Edits to a minibinder against a bacterial HigA-family antidote protein

The starting design was an 81-residue helical minibinder, modelled against an addiction module antidote protein of the HigA family. It sat with its first two helices on the target.

Target sequence, possibly a single domain of the protein: MAPVSHPGRLLKRELAARKLSANRLALDIGVPSGRITDILNGRRSITADTAVRLGRYFGNAPQFWLDLQSQYDIAVIERDKGAEIDRQVRPADAA

Starting design: MSEEELEEEESKYLQAMMKIYGIVYRSKDPELRGRMRKFLKLSKIMYRGLIVDNSPENRELLRLQYEKAKELLEEYRRRKQ

The two are predicted to dock like this:
Amino acid sequence: MAPVSHPGRLLKRELAARKLSANRLALDIGVPSGRITDILNGRRSITADTAVRLGRYFGNAPQFWLDLQSQYDIAVIERDKGAEIDRQVRPADAA
Amino acid sequence: MSEEELEEEESKYLQAMMKIYGIVYRSKDPELRGRMRKFLKLSKIMYRGLIVDNSPENRELLRLQYEKAKELLEEYRRRKQ
């Protein structure tokens, strides 16, 4: 099974397509460059603050980035802890 | 299919989704926005499935969803004219 795709991979491709460096993006949206590089390398989540800034910069909906991050986070938990959570959690309607 | 080819297909799909999210966010056409919202809901379920299980079946679903996204975007462009 292929690795789960972090949202930073899409952002990396967007930067490459625009010939835009991580440092230039960080400058243009007013954040520390480490935040961008950590996101691009899968070490940091896209927060609401970052999503709004990216949306203003690229002209798209902040909700796109947040939904992508949420889907990734859920997928990782399901992969890594899903079976354990199934054993620990009793569904509300199971009784 | 190579890892680079798969990344390209995924990227094209996500770029189309990004555009549709933007249209839903800004559009004043309730009929088209409603259809796009329904598409986004179903497409998110499919995409999460692909993230968990990168099978040939799930990759084909991604391609089909990408084709549907392109149809919706084309319809938006026509209505905007």

On binder helix 1, Glu7 formed salt bridges with target Arg9 and Arg13, and Glu10 and Ser11 hydrogen-bonded to target Ser5 and Arg13, respectively. Binder Leu14, Met18, Tyr21 and Tyr25 followed along one face, covering target Leu10, Asn60, Ala61, Gln63, Phe64 and Asp67. On helix 2, binder Lys44 held target Asp67 and Gln71, while Ile51 and Val52 lay against target Ala75.

Nothing was measured in the lab; all structures and outcomes were computed. Each variant was made from the best design so far, called the reference, and compared with it. Edited residues always belong to the binder.

1. Glu8 to Gly and Val52 to Thr. Glu8, on helix 1, only grazed target Arg13, and Val52, on helix 2, packed against target Ala75. Predicted binding was essentially unchanged, and the starting design remained the reference. Gly8 stayed marginal and Thr52 loosened from Ala75, while binder Leu14 gained target Leu68 and binder Ile51 gained target Gln71. Small losses and gains may have cancelled.

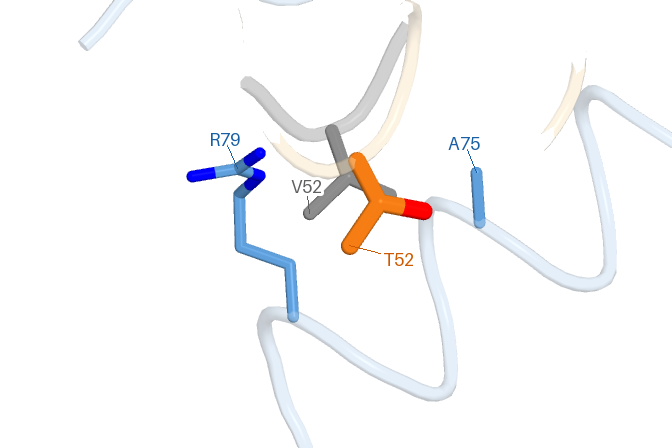
Val52 to Thr near target Ala75 and Arg79, with the old side chain gray, the new one orange and target residues blue. The close-ups each come from a single predicted structure, whose polar contacts are dashed; a bond that most other predictions lack is treated as absent in the text.

2. Met18 to Leu and Tyr25 to Ile. Met18 lay on target Asn60 and Phe64, and Tyr25 on target Ala61. The pair was predicted to impair binding and was dropped. No reliable pose emerged, so there were no new contacts to read. Branched side chains may fit this face of helix 1 poorly, but the two edits could not be separated.

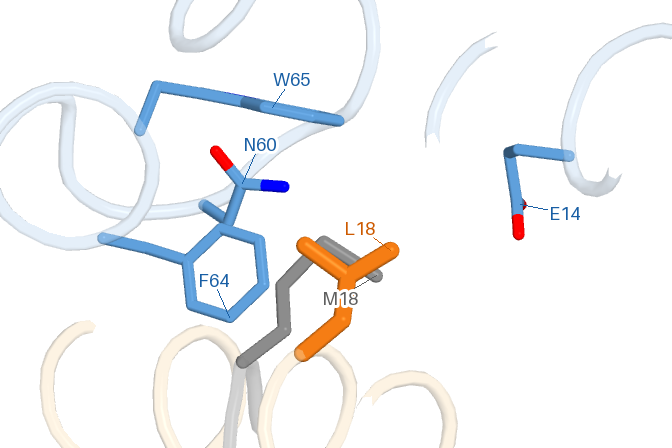
Met18 to Leu among target Glu14, Asn60, Phe64 and Trp65.

3. Lys44 to Arg. The helix 2 lysine packed against target Asp67 and Gln71, with a salt bridge to the first and a backbone hydrogen bond to the second. The calculation found little to choose between the two, and Lys44 stayed. Arginine keeps the positive charge, but the pose was uncertain, so survival of the salt bridge could not be confirmed.

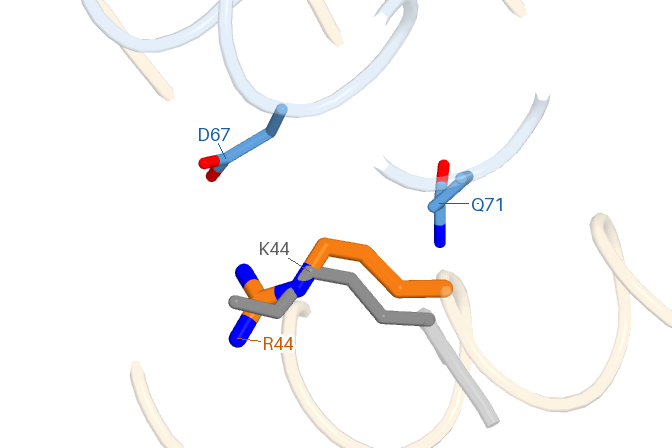
Lys44 to Arg beside target Asp67 and Gln71.

4. Met18 to Gln and Gly22 to Asp. Met18 covered target Asn60 and Phe64, while Gly22, a turn further along, scarcely reached target Ala61. This variant was predicted to bind more tightly and became the reference. Gln18 kept the Phe64 contact, and Asp22 packed against Asn60 and hydrogen-bonded to the Ala61 backbone. Elsewhere, binder Leu14, Tyr47 and Asn54 picked up target Leu68, Val4 and Ala2, respectively. A short carboxylate suits an exposed loop backbone and may have anchored the helix, though neither edit was tested alone here.

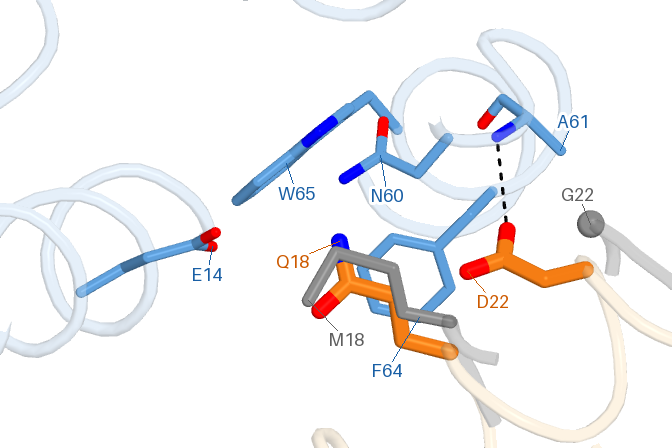
Met18 to Gln and Gly22 to Asp, with target Glu14, Asn60, Ala61, Phe64 and Trp65.

5. Ser11 to Thr and Tyr25 to His. Ser11 rested against target Arg13, and Tyr25 against target Ala61. The calculation was about neutral, and neither edit was kept. Thr11 hydrogen-bonded to Arg13, His25 found no lasting partner, and binder Arg26 lost a hydrogen bond to the backbone of target Gly59. A gain at one end of helix 1 may have offset a loss at the other.

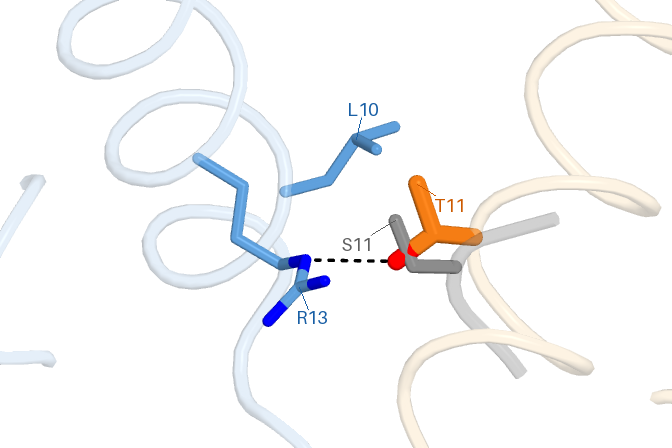
Ser11 to Thr near target Leu10 and Arg13.

6. Tyr25 to His, alone. The tyrosine ring had packed on target Ala61. The edit was strongly disfavored by the calculation and was discarded, with no trustworthy pose. The smaller, more polar ring apparently could not stand in for tyrosine in this background. Since variant 5 differed only by Thr11, the threonine had probably compensated there.

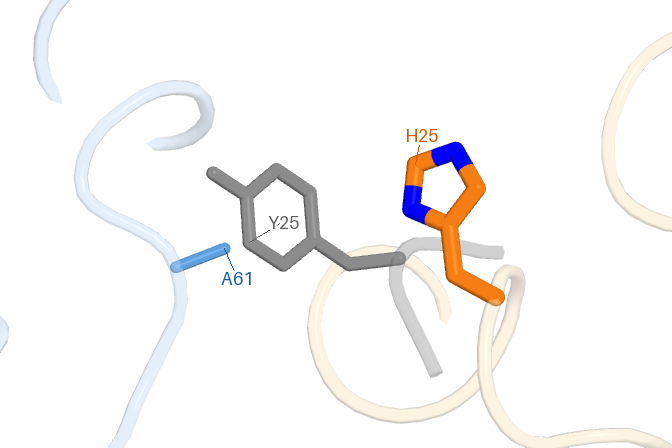
Tyr25 to His beside target Ala61.

7. Ser11 to Asn, Leu14 to Asn and Gln18 to Arg. Ser11 touched target Arg13, Leu14 packed on target Leu10 and Leu68, and Gln18 lay on target Phe64. Weaker binding was predicted, and the reference stood. Asn11 still met Arg13, but Asn14 only brushed the hydrophobic patch. The new arginine kept Phe64 and formed a salt bridge with target Glu14, yet came close to the target's own Arg18. Several helix 2 contacts also disappeared. Lost nonpolar packing and charge repulsion were both plausible causes.

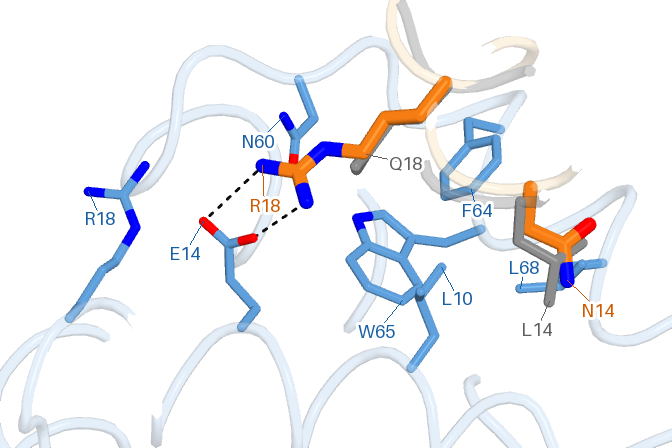
Gln18 to Arg and Leu14 to Asn, with target Leu10, Glu14, Arg18, Asn60, Phe64, Trp65 and Leu68.

8. Gln18 to Met and Lys80 to Gln. Gln18 packed on target Phe64, and Lys80, on helix 3, had no regular target contact. The calculation disfavored the pair, which was not kept. Met18 reached Asn60 as well as Phe64, and Gln80 stayed out of the interface. However, binder Asp22 lost its hydrogen bond to target Ala61, and binder Tyr47 and Asn54 let go of the target's N-terminal segment. A slight shift in seating may have been responsible.

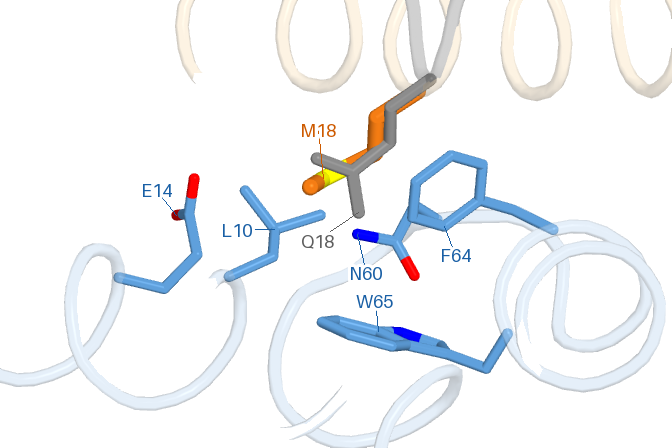
Gln18 to Met among target Leu10, Glu14, Asn60, Phe64 and Trp65.

9. Arg26 to Phe and Ile51 to Leu. Arg26, on helix 1, hydrogen-bonded to the backbone of target Gly59, and Ile51, on helix 2, packed on target Val4 and Ala75. Together the edits were predicted to improve binding, and both entered the reference. Phe26 lay against target Gly59 and Asn60, and Leu51 against target Gln71 and Ala75. A flat ring can cover a glycine-containing loop closely, and leucine sits comfortably in a helix. Either might have outweighed the loss of the binder Tyr47 and Asn54 contacts with target Val4 and Ala2.

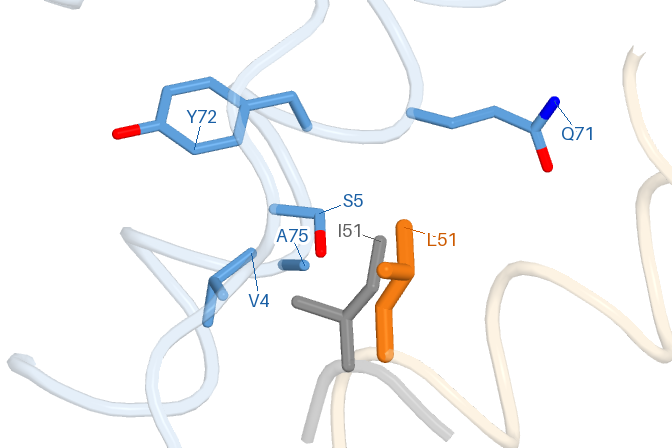
Ile51 to Leu, with target Val4, Ser5, Gln71, Tyr72 and Ala75.

10. Glu7 to Asp, Glu8 to Asp and Asp22 to Pro. Both glutamates lightly touched target Arg13, with Glu7 also near target Arg9. Asp22 hydrogen-bonded to target Asn60 and the Ala61 backbone. This variant was predicted to bind much more weakly and was set aside. Its pose was unresolved. Proline cannot make those side-chain hydrogen bonds and tends to break helices, making it a likely contributor, though the shortened acids could also have mattered.

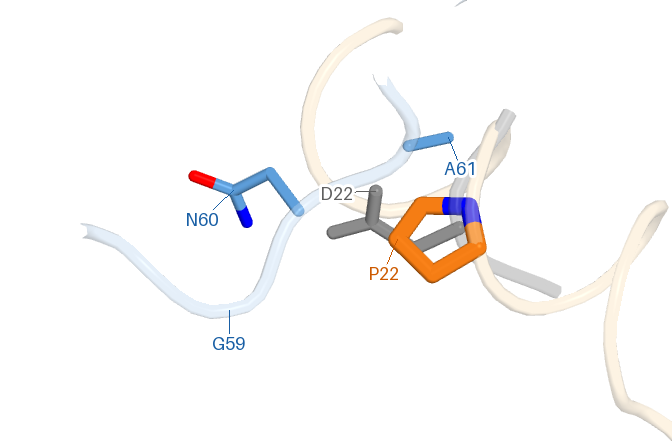
Asp22 to Pro, laid onto the reference pose, with target Gly59, Asn60 and Ala61.

11. Glu3 to Asp, Glu7 to Leu and Tyr21 to His. Glu3 skimmed target Pro3, and Glu7 skimmed target Arg9 and Arg13. Tyr21 packed on target Gln63, Phe64 and Asp67 and hydrogen-bonded to Asp67. A large impairment of binding was predicted, so the reference was retained. The variant could not be placed with confidence. Histidine lacks tyrosine's reach and hydroxyl, which may have mattered at so central a position, but a charge near the arginines was also removed.

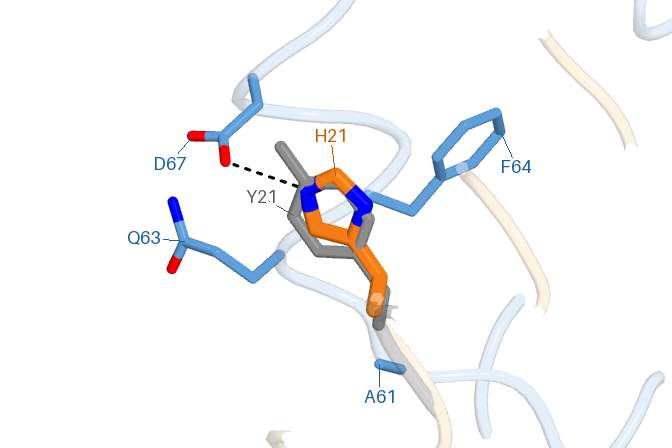
Tyr21 to His beside target Ala61, Gln63, Phe64 and Asp67.

12. Glu4 to Lys and Gln18 to Tyr. Glu4 sat at the fringe of target Arg13, and Gln18 on target Phe64. The calculation heavily disfavored the combination, and it went no further. Without a dependable pose, the cause stayed open: lysine could have been repelled by the arginine, or a rigid ring could have crowded Phe64.

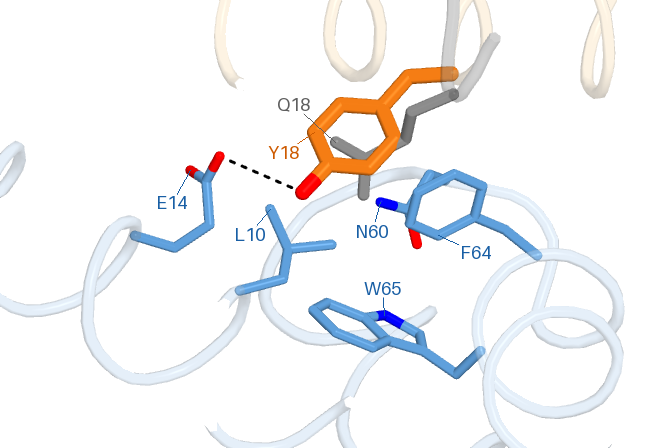
Gln18 to Tyr among target Leu10, Glu14, Asn60, Phe64 and Trp65.

13. Gln18 to Met, alone. Gln18 again started from its contact with target Phe64. Predicted binding hardly moved, and Gln18 stayed. Met18 spread over target Glu14, Asn60 and Phe64, and binder Gln15 gained a hydrogen bond to Glu14, but binder Phe26 slipped off target Gly59. Either flexible, uncharged side chain seemed to serve, which hinted that Asp22 had mattered more than Gln18 in variant 4.

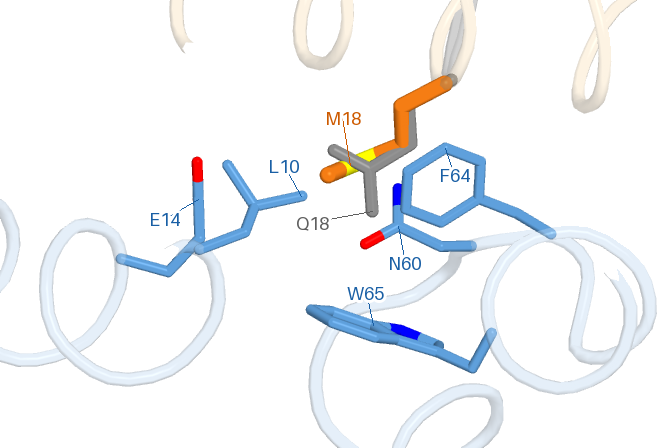
The single edit Gln18 to Met, with target Leu10, Glu14, Asn60, Phe64 and Trp65.

14. Tyr25 to Val. In this reference the tyrosine covered target Ala61 and Pro62. The edit was predicted to impair binding severely and was rejected. No convincing pose was found. Valine is short and branches near the backbone, so it probably could not span the distance to the loop.

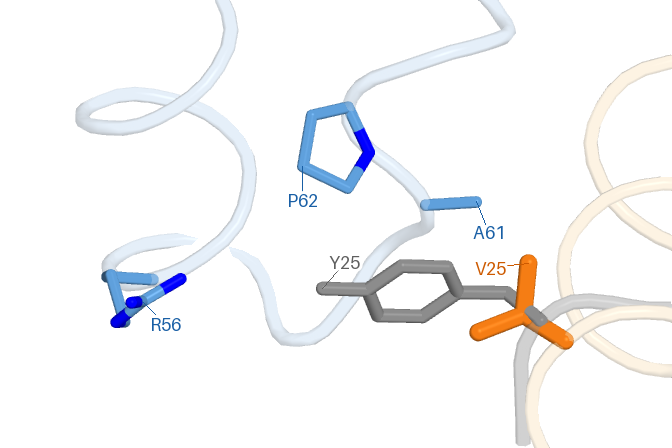
Tyr25 to Val, laid onto the reference pose, with target Arg56, Ala61 and Pro62.

15. Glu7 to Trp and Tyr25 to Phe. Glu7 made glancing contact with target Arg9 and Arg13, and Tyr25 packed on target Ala61 and Pro62. Far weaker binding was predicted, leaving the reference as it was. The pose was again uncertain. Phenylalanine keeps the ring, so the loss might reflect the missing hydroxyl, the exchange of an acid for a bulky indole near the arginines, or both.

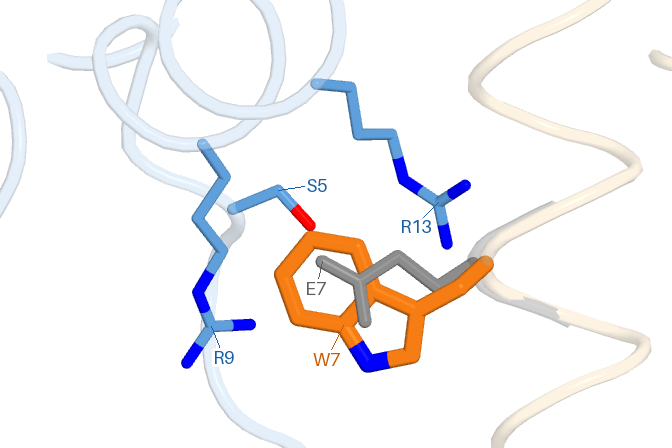
Glu7 to Trp, laid onto the reference pose, with target Ser5, Arg9 and Arg13.

16. Ser11 to Thr, alone. The serine hydrogen-bonded to target Arg13. The calculation favored the edit, and it was carried into the reference. Thr11 packed against Arg13. Its added methyl group probably gave closer contact with the long arginine side chain, and the gain agreed with the comparison of variants 5 and 6.

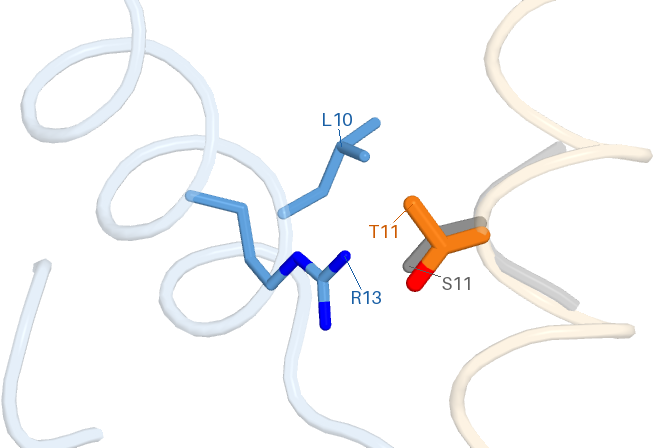
The single edit Ser11 to Thr, with target Leu10 and Arg13.

17. Gln18 to Met, Tyr25 to His and Gly49 to Ala. Gln18 hydrogen-bonded to target Glu14 and packed on target Phe64, Tyr25 covered target Ala61 and Pro62, and Gly49, on helix 2, had no persistent target contact. The variant was predicted to bind more tightly, and all three edits were kept. Met18 packed on target Glu14, Asn60 and Phe64, and His25 on Ala61. Binder Thr11 gained hydrogen bonds to target Arg9 and Arg13, and binder Gln15 to target Glu14, while binder Lys44 lost some packing. Ala49 stayed off the target but may have steadied its helix. No edit could be credited singly, and His25 was once more tolerated alongside Thr11.

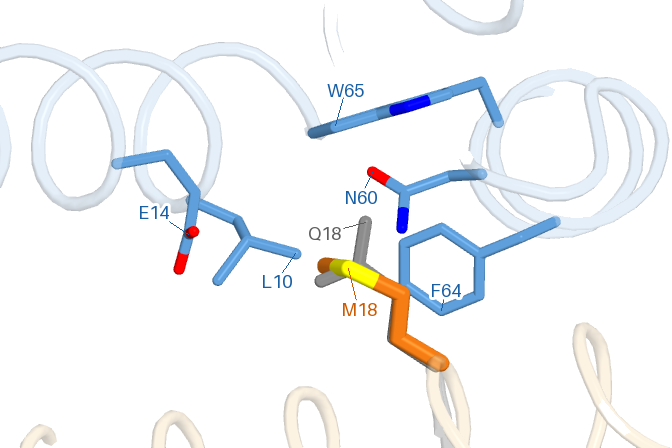
Gln18 to Met, shown with target Leu10, Glu14, Asn60, Phe64 and Trp65.

Variant 17 was the best design overall. It had a confidently modelled interface and was predicted to bind far more tightly than the start. It carried Thr11, Asp22, His25, Phe26, Ala49 and Leu51, with position 18 back at methionine.

Final design: MSEEELEEEETKYLQAMMKIYDIVHFSKDPELRGRMRKFLKLSKIMYRALLVDNSPENRELLRLQYEKAKELLEEYRRRKQ

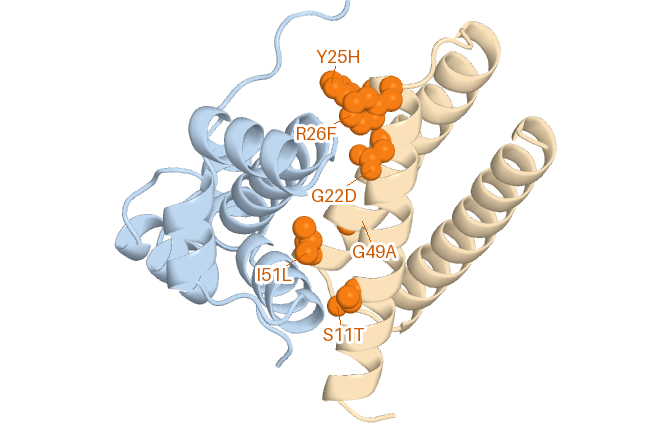
The whole final complex, with the target pale blue, the binder pale orange and side chains that differ from the start as orange spheres.

For this target, the predictions favored a helix running from a basic patch, across a hydrophobic center, to a loop. At target Arg9 and Arg13, they favored threonine at binder position 11, the only edit that helped on its own, with glutamates such as binder Glu8 and Glu10 nearby. In the center, binder Leu14 covered target Leu10 and Leu68, a flexible, uncharged Met or Gln suited position 18 over target Phe64, and binder Tyr21 supplied a ring and a hydrogen bond to target Asp67.

At the loop from target Gly59 to Ala61, the favored designs had a short hydrogen-bond acceptor, Asp, at binder position 22 and rings at 25 and 26. Tyr was the safer choice at 25, since His held up only with Thr11 present. On helix 2, they kept a positive charge at 44 facing target Asp67, Tyr47 and Arg48 against target Gln71, and aliphatic side chains at 51 and 52 over target Ala75.

The clearest things to avoid were Val at binder position 25, or His there without Thr11. The predictions also went against variants with Glu7 replaced, Lys at 4, Asn at 14, Leu, Arg or Tyr at 18, His at 21, Pro at 22, or Ile or Phe at 25, though each of these came with other edits and remained only a suspect.